# Nanobody mutations against a Caenorhabditis NR LBD domain-containing protein

Target, the NR LBD domain-containing protein: MFAIPAPPVRKQLKPVISKEEYVGMKRKLRSFNNFKRHPRASRPELKVFLMAVELLYSTTDKFRQMPATQNNMDHIRGLIAKSNEFEDILIRVVLRGEKLDDVLKKNYPK

Starting nanobody, numbered sequentially along the chain: QVQLQESGGGLVQPGGSLRLSCAASGRTFSDFSMGWFRQAPGKGREFVASINSNGRLTDYTDSVKGRFTISRDNAKNTMYLQMNNLKPEDTATYYCARRGLLLSLDPEEEYDHWGQGTQVTVSS

Folding the sequences together gives this model.
Amino acid sequence: MFAIPAPPVRKQLKPVISKEEYVGMKRKLRSFNNFKRHPRASRPELKVFLMAVELLYSTTDKFRQMPATQNNMDHIRGLIAKSNEFEDILIRVVLRGEKLDDVLKKNYPK
Amino acid sequence: QVQLQESGGGLVQPGGSLRLSCAASGRTFSDFSMGWFRQAPGKGREFVASINSNGRLTDYTDSVKGRFTISRDNAKNTMYLQMNNLKPEDTATYYCARRGLLLSLDPEEEYDHWGQGTQVTVSS
Repeated sequence: MFAIPAPPVRKQLKPVISKEEYVGMKRKLRSFNNFKRHPRASRPELKVFLMAVELLYSTTDKFRQMPATQNNMDHIRGLIAKSNEFEDILIRVVLRGEKLDDVLKKNYPK
Repeated sequence: QVQLQESGGGLVQPGGSLRLSCAASGRTFSDFSMGWFRQAPGKGREFVASINSNGRLTDYTDSVKGRFTISRDNAKNTMYLQMNNLKPEDTATYYCARRGLLLSLDPEEEYDHWGQGTQVTVSS
């Protein structure tokens, strides 16, 4: 009677973003860099919103290397959600010329 | 990956109302802004309305202001377009779309996922 030991099972989690998602995010970084060249995007009161969006796009290489654990997935989803929230504000102020204070009062009514 | 499905289109008389729905699959609906576009035969696709992730920032093309209302229910993963006082000029295929992560000078490029469309026909 001989039991053959099972080979070690190595579970490799997929990266938290796929290769297609990575390529798409790098393409989107180019569009964001073009957006930052708009004259209204240079206003200092927009700096915090621009930096938050840039943080998401500038860390895409790290996302490719991160395994898809629940903690990593939750972290990246949070960055995506915050970036989307700030992008909505940036579009209204930069492209449509709305006043930042007016947009903030609508989006954060308190 | 999100999938978007429109419903609620149909044939309606001028002055009538329709409510379009856009059902989204997946758990990330509440993270994204959404929009409605429409395309009449032989014309380009045009922006109709948009709504941000929490529903507080909305926008409308001028021709529908006061007649159309965009809304969303994040618990149901669904966006809506209430269309009142419909006119023959509103006849089109209506598409829901999810805004991507892209900030672009071209508004249509901001949307990275599209539904298949639902037909709205306003005729006597």

Every structure and binding outcome here was predicted by computation, and none was measured.

## Contacts across the CDR loops

The first mutant, F32I/L57F/D59M/L102V, was predicted to bind far worse than the starting nanobody, which served as the reference. It gave no reliable model of the complex. Among the residues replaced were CDR2's Leu57, nestled against target Arg92, Val103, Lys106 and Asn107, and Asp59, whose salt bridge to target Arg96 methionine cannot form. No single mutation could be blamed.

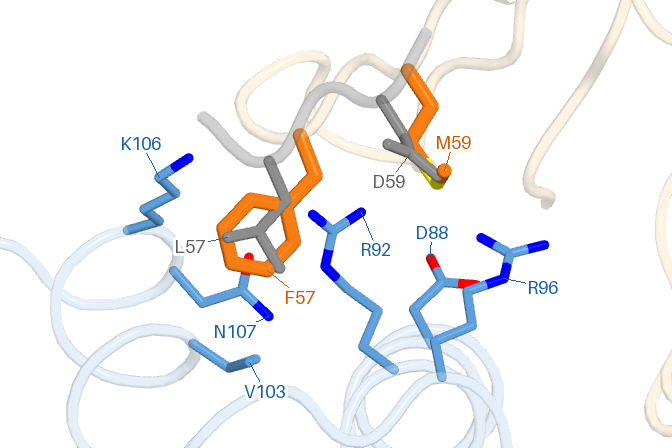
L57F and D59M near target Arg92, Arg96 and Val103, with old side chains gray, new ones orange and target residues blue. These views use one predicted model apiece and draw its polar contacts as dashes; the text goes by what most predictions agree on, which may be fewer bonds.

N52L/R99Y/G100D/L102D was also a far poorer predicted binder, with no dependable pose. In the reference, Asn52 hydrogen-bonded to target Asn107, and CDR3's Arg99 formed salt bridges with target Glu87 and Asp88. Removing that positive charge while adding aspartates may have suited this acidic patch badly.

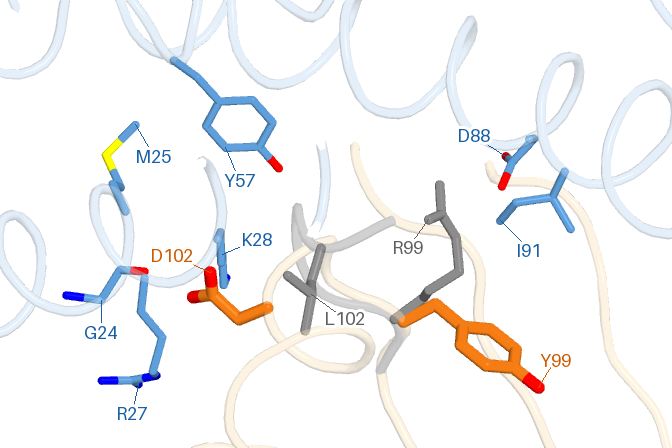
R99Y and L102D laid onto the reference pose, near target Lys28, Tyr57 and Asp88.

With D59Y/R99Q/L103P/D112W, predicted affinity fell sharply and the binding position became uncertain. The mutant gave up the charges that paired Asp59, Arg99 and Asp112 with the target, the last through target Lys28. It also replaced Leu103, which had lain against target Phe32, Phe35, Glu87 and Ile91.

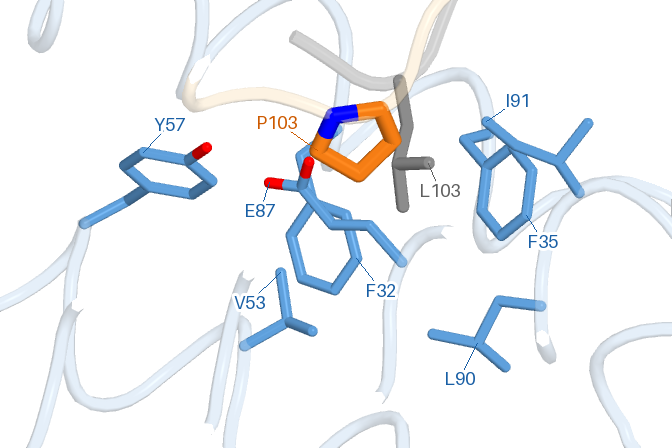
L103P near target Phe32, Phe35 and Ile91.

F32Y/S53Y/L101M/L103G was predicted to improve binding and became the reference. Tyr32 kept the phenylalanine's contacts with target Ile80 and Asn84, while Tyr53 reached target Glu85. Met101 lay along target Arg27 and Lys28, without the old backbone hydrogen bond to target Tyr57. Gly103 only grazed target Phe35, but Leu102 now occupied the largely hydrophobic patch that Leu103 had left. Glycine's flexibility may have allowed this rearrangement, though its contribution was not isolated.

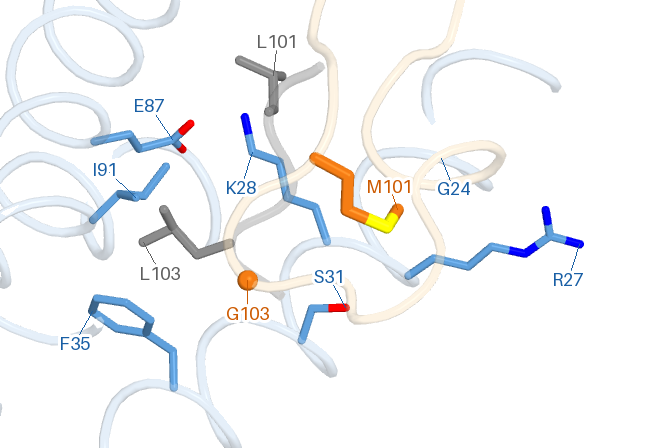
L101M and L103G near target Arg27, Lys28, Phe35 and Ile91.

## The helix from target Arg77 to Arg96

T28Y, in CDR1, was predicted to be harmless but no help, and was not kept. Tyrosine leaned on target Arg77 as threonine had, while the backbone hydrogen bond from binder Arg27 to that residue disappeared.

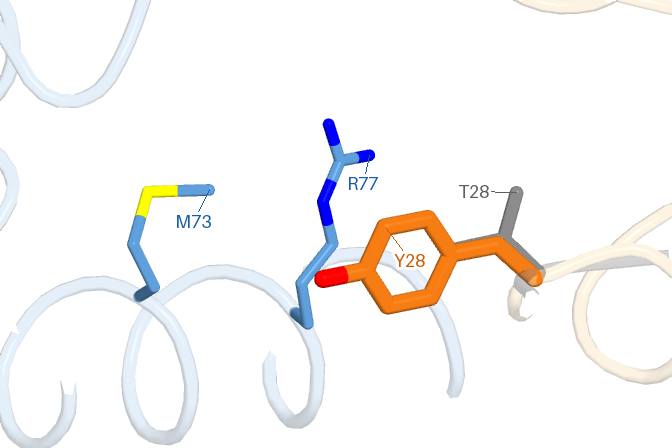
T28Y near target Met73 and Arg77.

D59K was predicted to be very harmful. Lysine still touched target Arg96, but a salt bridge had become a meeting of positive charges. That reversal probably outweighed a new backbone hydrogen bond from Leu102 to target Glu87.

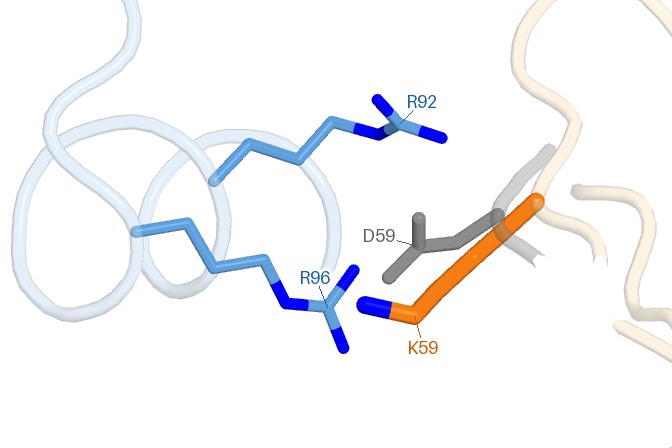
D59K near target Arg92 and Arg96.

E108L left predicted affinity about the same and was set aside. Neither glutamate nor leucine at this CDR3 position made lasting contact with the target.

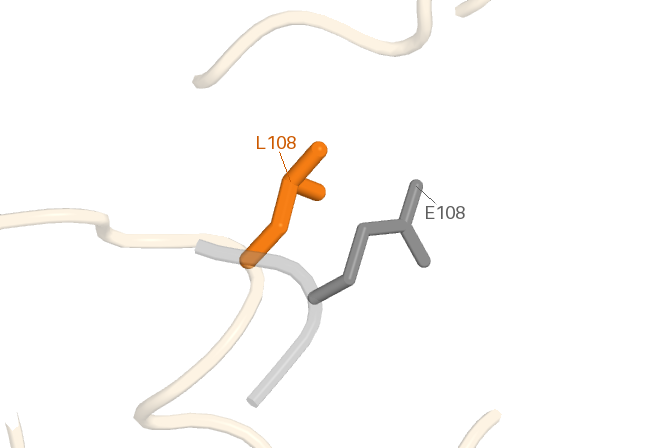
E108L, with no target residue close enough to draw.

## CDR2 and its neighbors

T28R/N52G/N54D/L57V was predicted to bind far worse, and its placement could not be trusted. Asn52 and Asn54 had both hydrogen-bonded to target Asn107, so the mutant disturbed that network while shortening Leu57. It also put a positive charge at position 28, previously beside target Arg77. Any of these could have contributed.

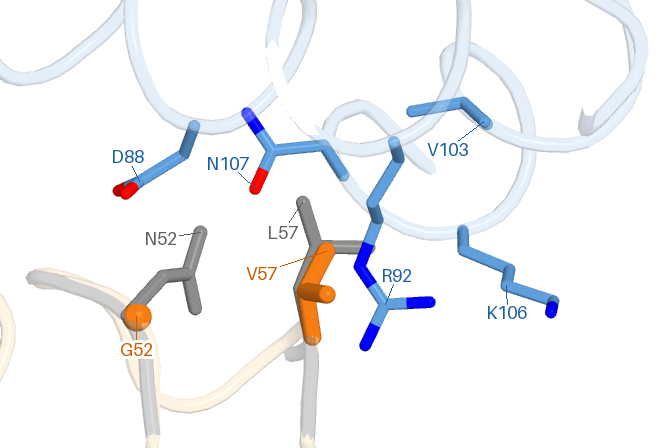
L57V and N52G laid onto the reference pose, near target Asp88, Val103 and Asn107.

Y53F was a poorer predicted binder. The ring still met target Glu85, but Arg56 lost contact with target Lys106 and Asp59 sat less snugly against target Arg96. The hydroxyl may suit these polar surroundings, although no hydrogen bond from it was seen.

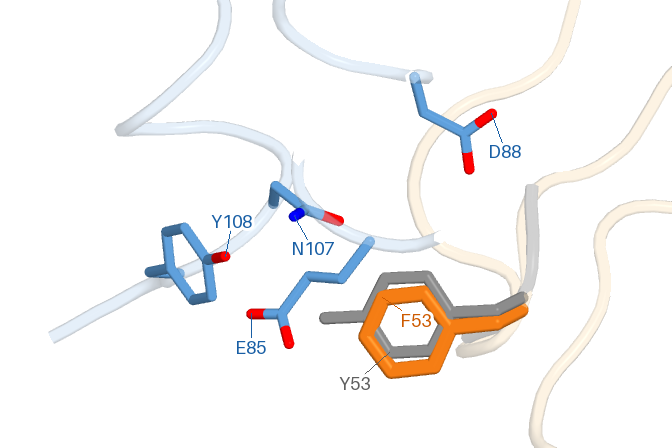
Y53F near target Glu85, Asp88 and Tyr108.

Predicted affinity fell with D31Y/S33R/L57Q/L102Y, and the nanobody shifted. Asp31's salt bridge to target Arg77 and Ser33's hydrogen bond to target Asp88 vanished, and Gln57 found no stable partner. Tyr31 reached target Val16, while Tyr102 lay against target Met25, Leu56, Tyr57 and Ser83, away from the leucine's patch. The new contacts apparently did not make up for the old.

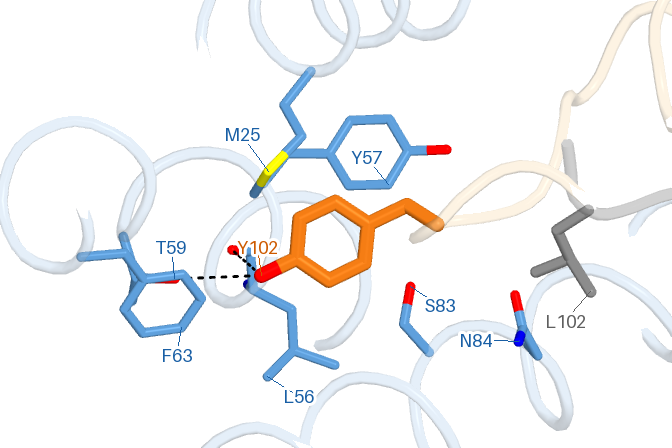
L102Y near target Met25, Leu56 and Tyr57, with the old binder laid onto the new pose.

S30V/L57W/D59S/G100D was predicted to impair binding severely, again with a shifted pose. Trp57 lay toward target Glu85, Ile89 and Tyr108 instead of Val103, and Ser59 hydrogen-bonded to target Asp88 in place of the Arg96 salt bridge. Val30 and Asp100 offered little contact, and CDR1 lost some of its hold on target Arg77. The bulky tryptophan may have helped displace the nanobody.

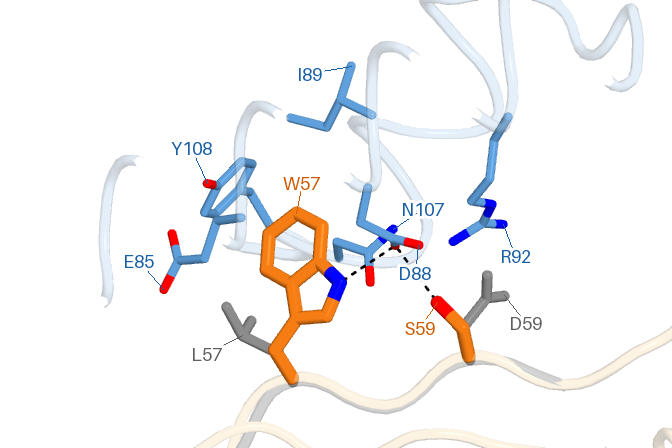
L57W and D59S near target Glu85, Asp88 and Tyr108, with the old binder laid onto the new pose.

## CDR3 near target Asp88 and Ile91

R99K was predicted to bind worse. Lysine preserved the salt bridge to target Asp88, yet Thr28, Asn54 and Arg56 lost contacts elsewhere. Charge alone seemed insufficient, and arginine's broader guanidinium group may have seated the nanobody better.

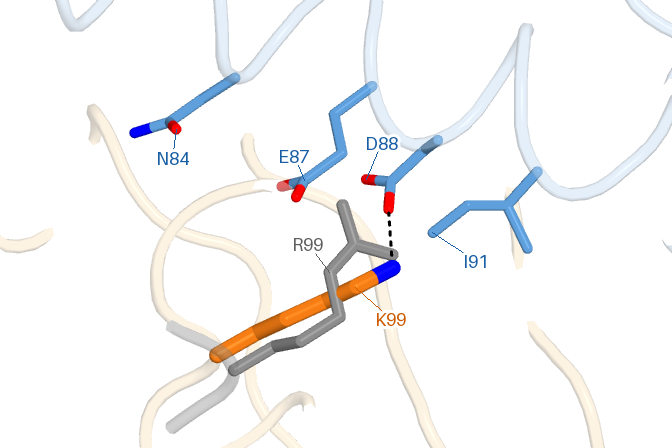
R99K near target Asn84, Glu87 and Asp88.

E110M was a better predicted binder and was adopted as the reference. Glutamate had made no persistent contact, whereas methionine rested against target Ile91. Arg99 also regained its salt bridge to target Glu87 and its hydrogen bond to the backbone of target Asn84. Both the added hydrophobic contact and the removal of a negative charge near an acidic patch may have helped.

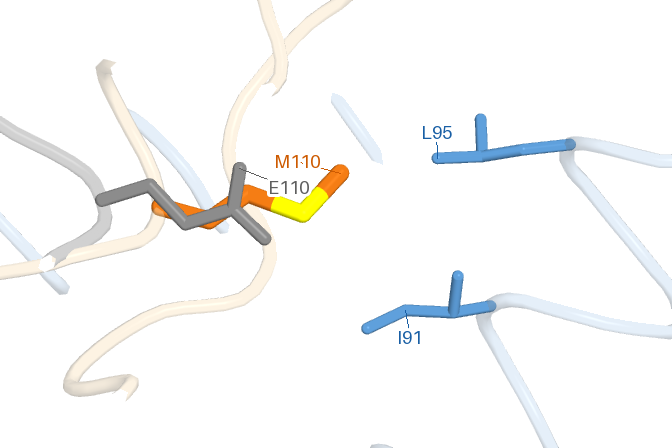
E110M near target Ile91 and Leu95.

## Side chains in CDR1 and CDR2

L57Y was predicted to be very harmful, leaving no credible pose. Leucine had fitted among target Val103, Asn107 and the long side chains of Arg92 and Lys106. This single mutation suggested that the site accommodates an aromatic ring poorly, consistent with the earlier mutants carrying phenylalanine or tryptophan there.

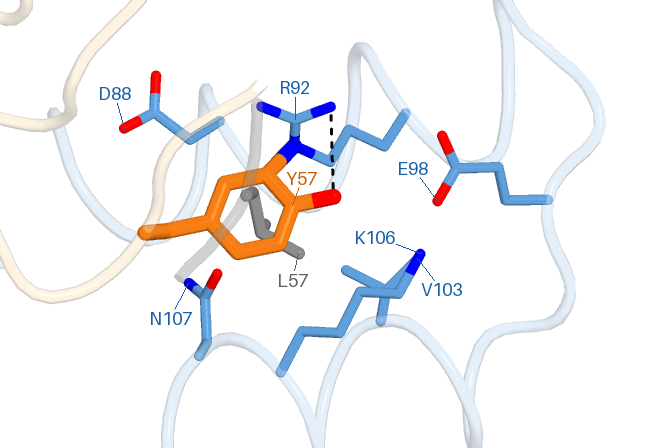
L57Y near target Arg92, Val103, Lys106 and Asn107.

Y32S lowered predicted affinity. Serine hydrogen-bonded to target Asn84 but gave up the ring's packing against Ile80 and Asn84. Nearby, Thr28's contact and Asp31's salt bridge with target Arg77 were lost, suggesting that the ring also supported CDR1.

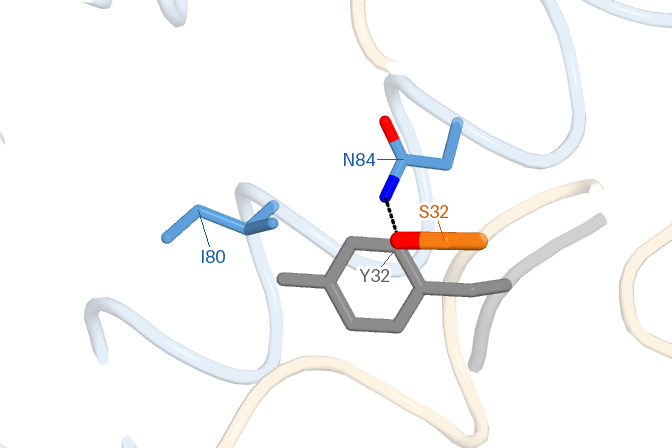
Y32S near target Ile80 and Asn84.

D31N/Y53Q/L57I/D112Y was a far poorer predicted binder, with no well-defined complex. It removed the charges facing target Arg77 and Lys28, took away the ring beside target Glu85 and changed the branching at position 57. Their separate effects remained unknown.

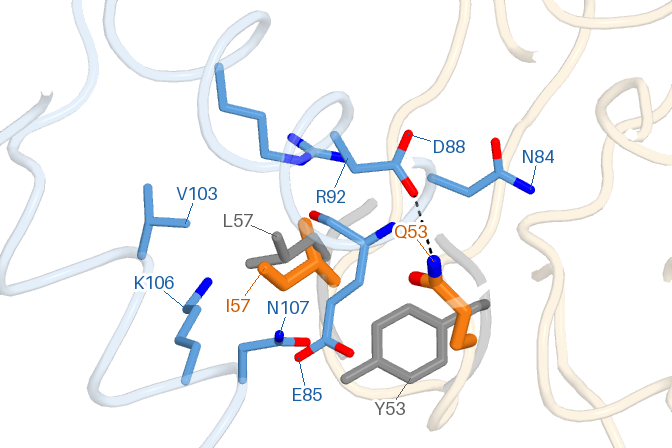
L57I and Y53Q near target Glu85, Arg92 and Val103.

## CDR3 away from the target

P107V was predicted to be helpful and was kept. Neither residue touched the target consistently, so the contacts did not explain the result. Releasing proline's backbone constraint may have let CDR3 settle differently.

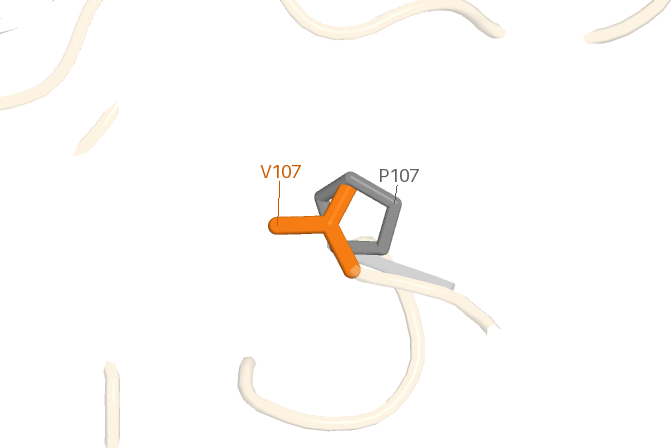
P107V, with no target residue within drawing range.

## What the target wants

The best design carried F32Y/S53Y/L101M/L103G/P107V/E110M and was predicted to bind far better than the start.

Final nanobody: QVQLQESGGGLVQPGGSLRLSCAASGRTFSDYSMGWFRQAPGKGREFVASINYNGRLTDYTDSVKGRFTISRDNAKNTMYLQMNNLKPEDTATYYCARRGMLGSLDVEEMYDHWGQGTQVTVSS

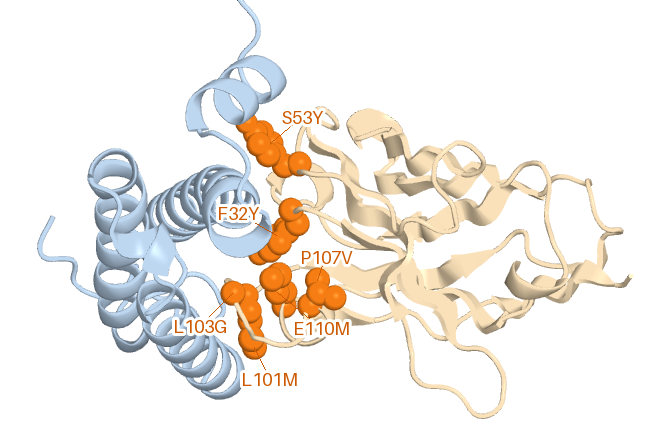
The final complex, with the target pale blue, the nanobody pale orange and side chains that differ from the start as orange spheres.

The predictions favored matching the alternating charges along the target's helix: binder Asp31 for target Arg77, Arg99 for target Glu87 and Asp88, and Asp59 for target Arg96. Single mutations supported the last two positions, while Asp31 was changed only in combinations.

They also favored an aromatic ring at binder position 32 against target Ile80, tyrosine at 53 beside target Glu85, and leucine at 57 near target Val103. Binder Ser33, Asn52 and Asn54 supplied hydrogen bonds to target Asp88 and Asn107, though none was tested alone. In CDR3, the preferred arrangement had Met101 along target Arg27 and Lys28, Leu102 against target Phe32, Phe35 and Ile91 with glycine following it, and Met110 beside target Ile91. Valine was preferred to proline at binder position 107, for reasons that remained unclear.

The models argued against a positive charge at binder position 59, a large ring at 57 and a small side chain at 32. Even the conservative R99K and Y53F lowered predicted affinity, so keeping a charge or a ring was not always enough.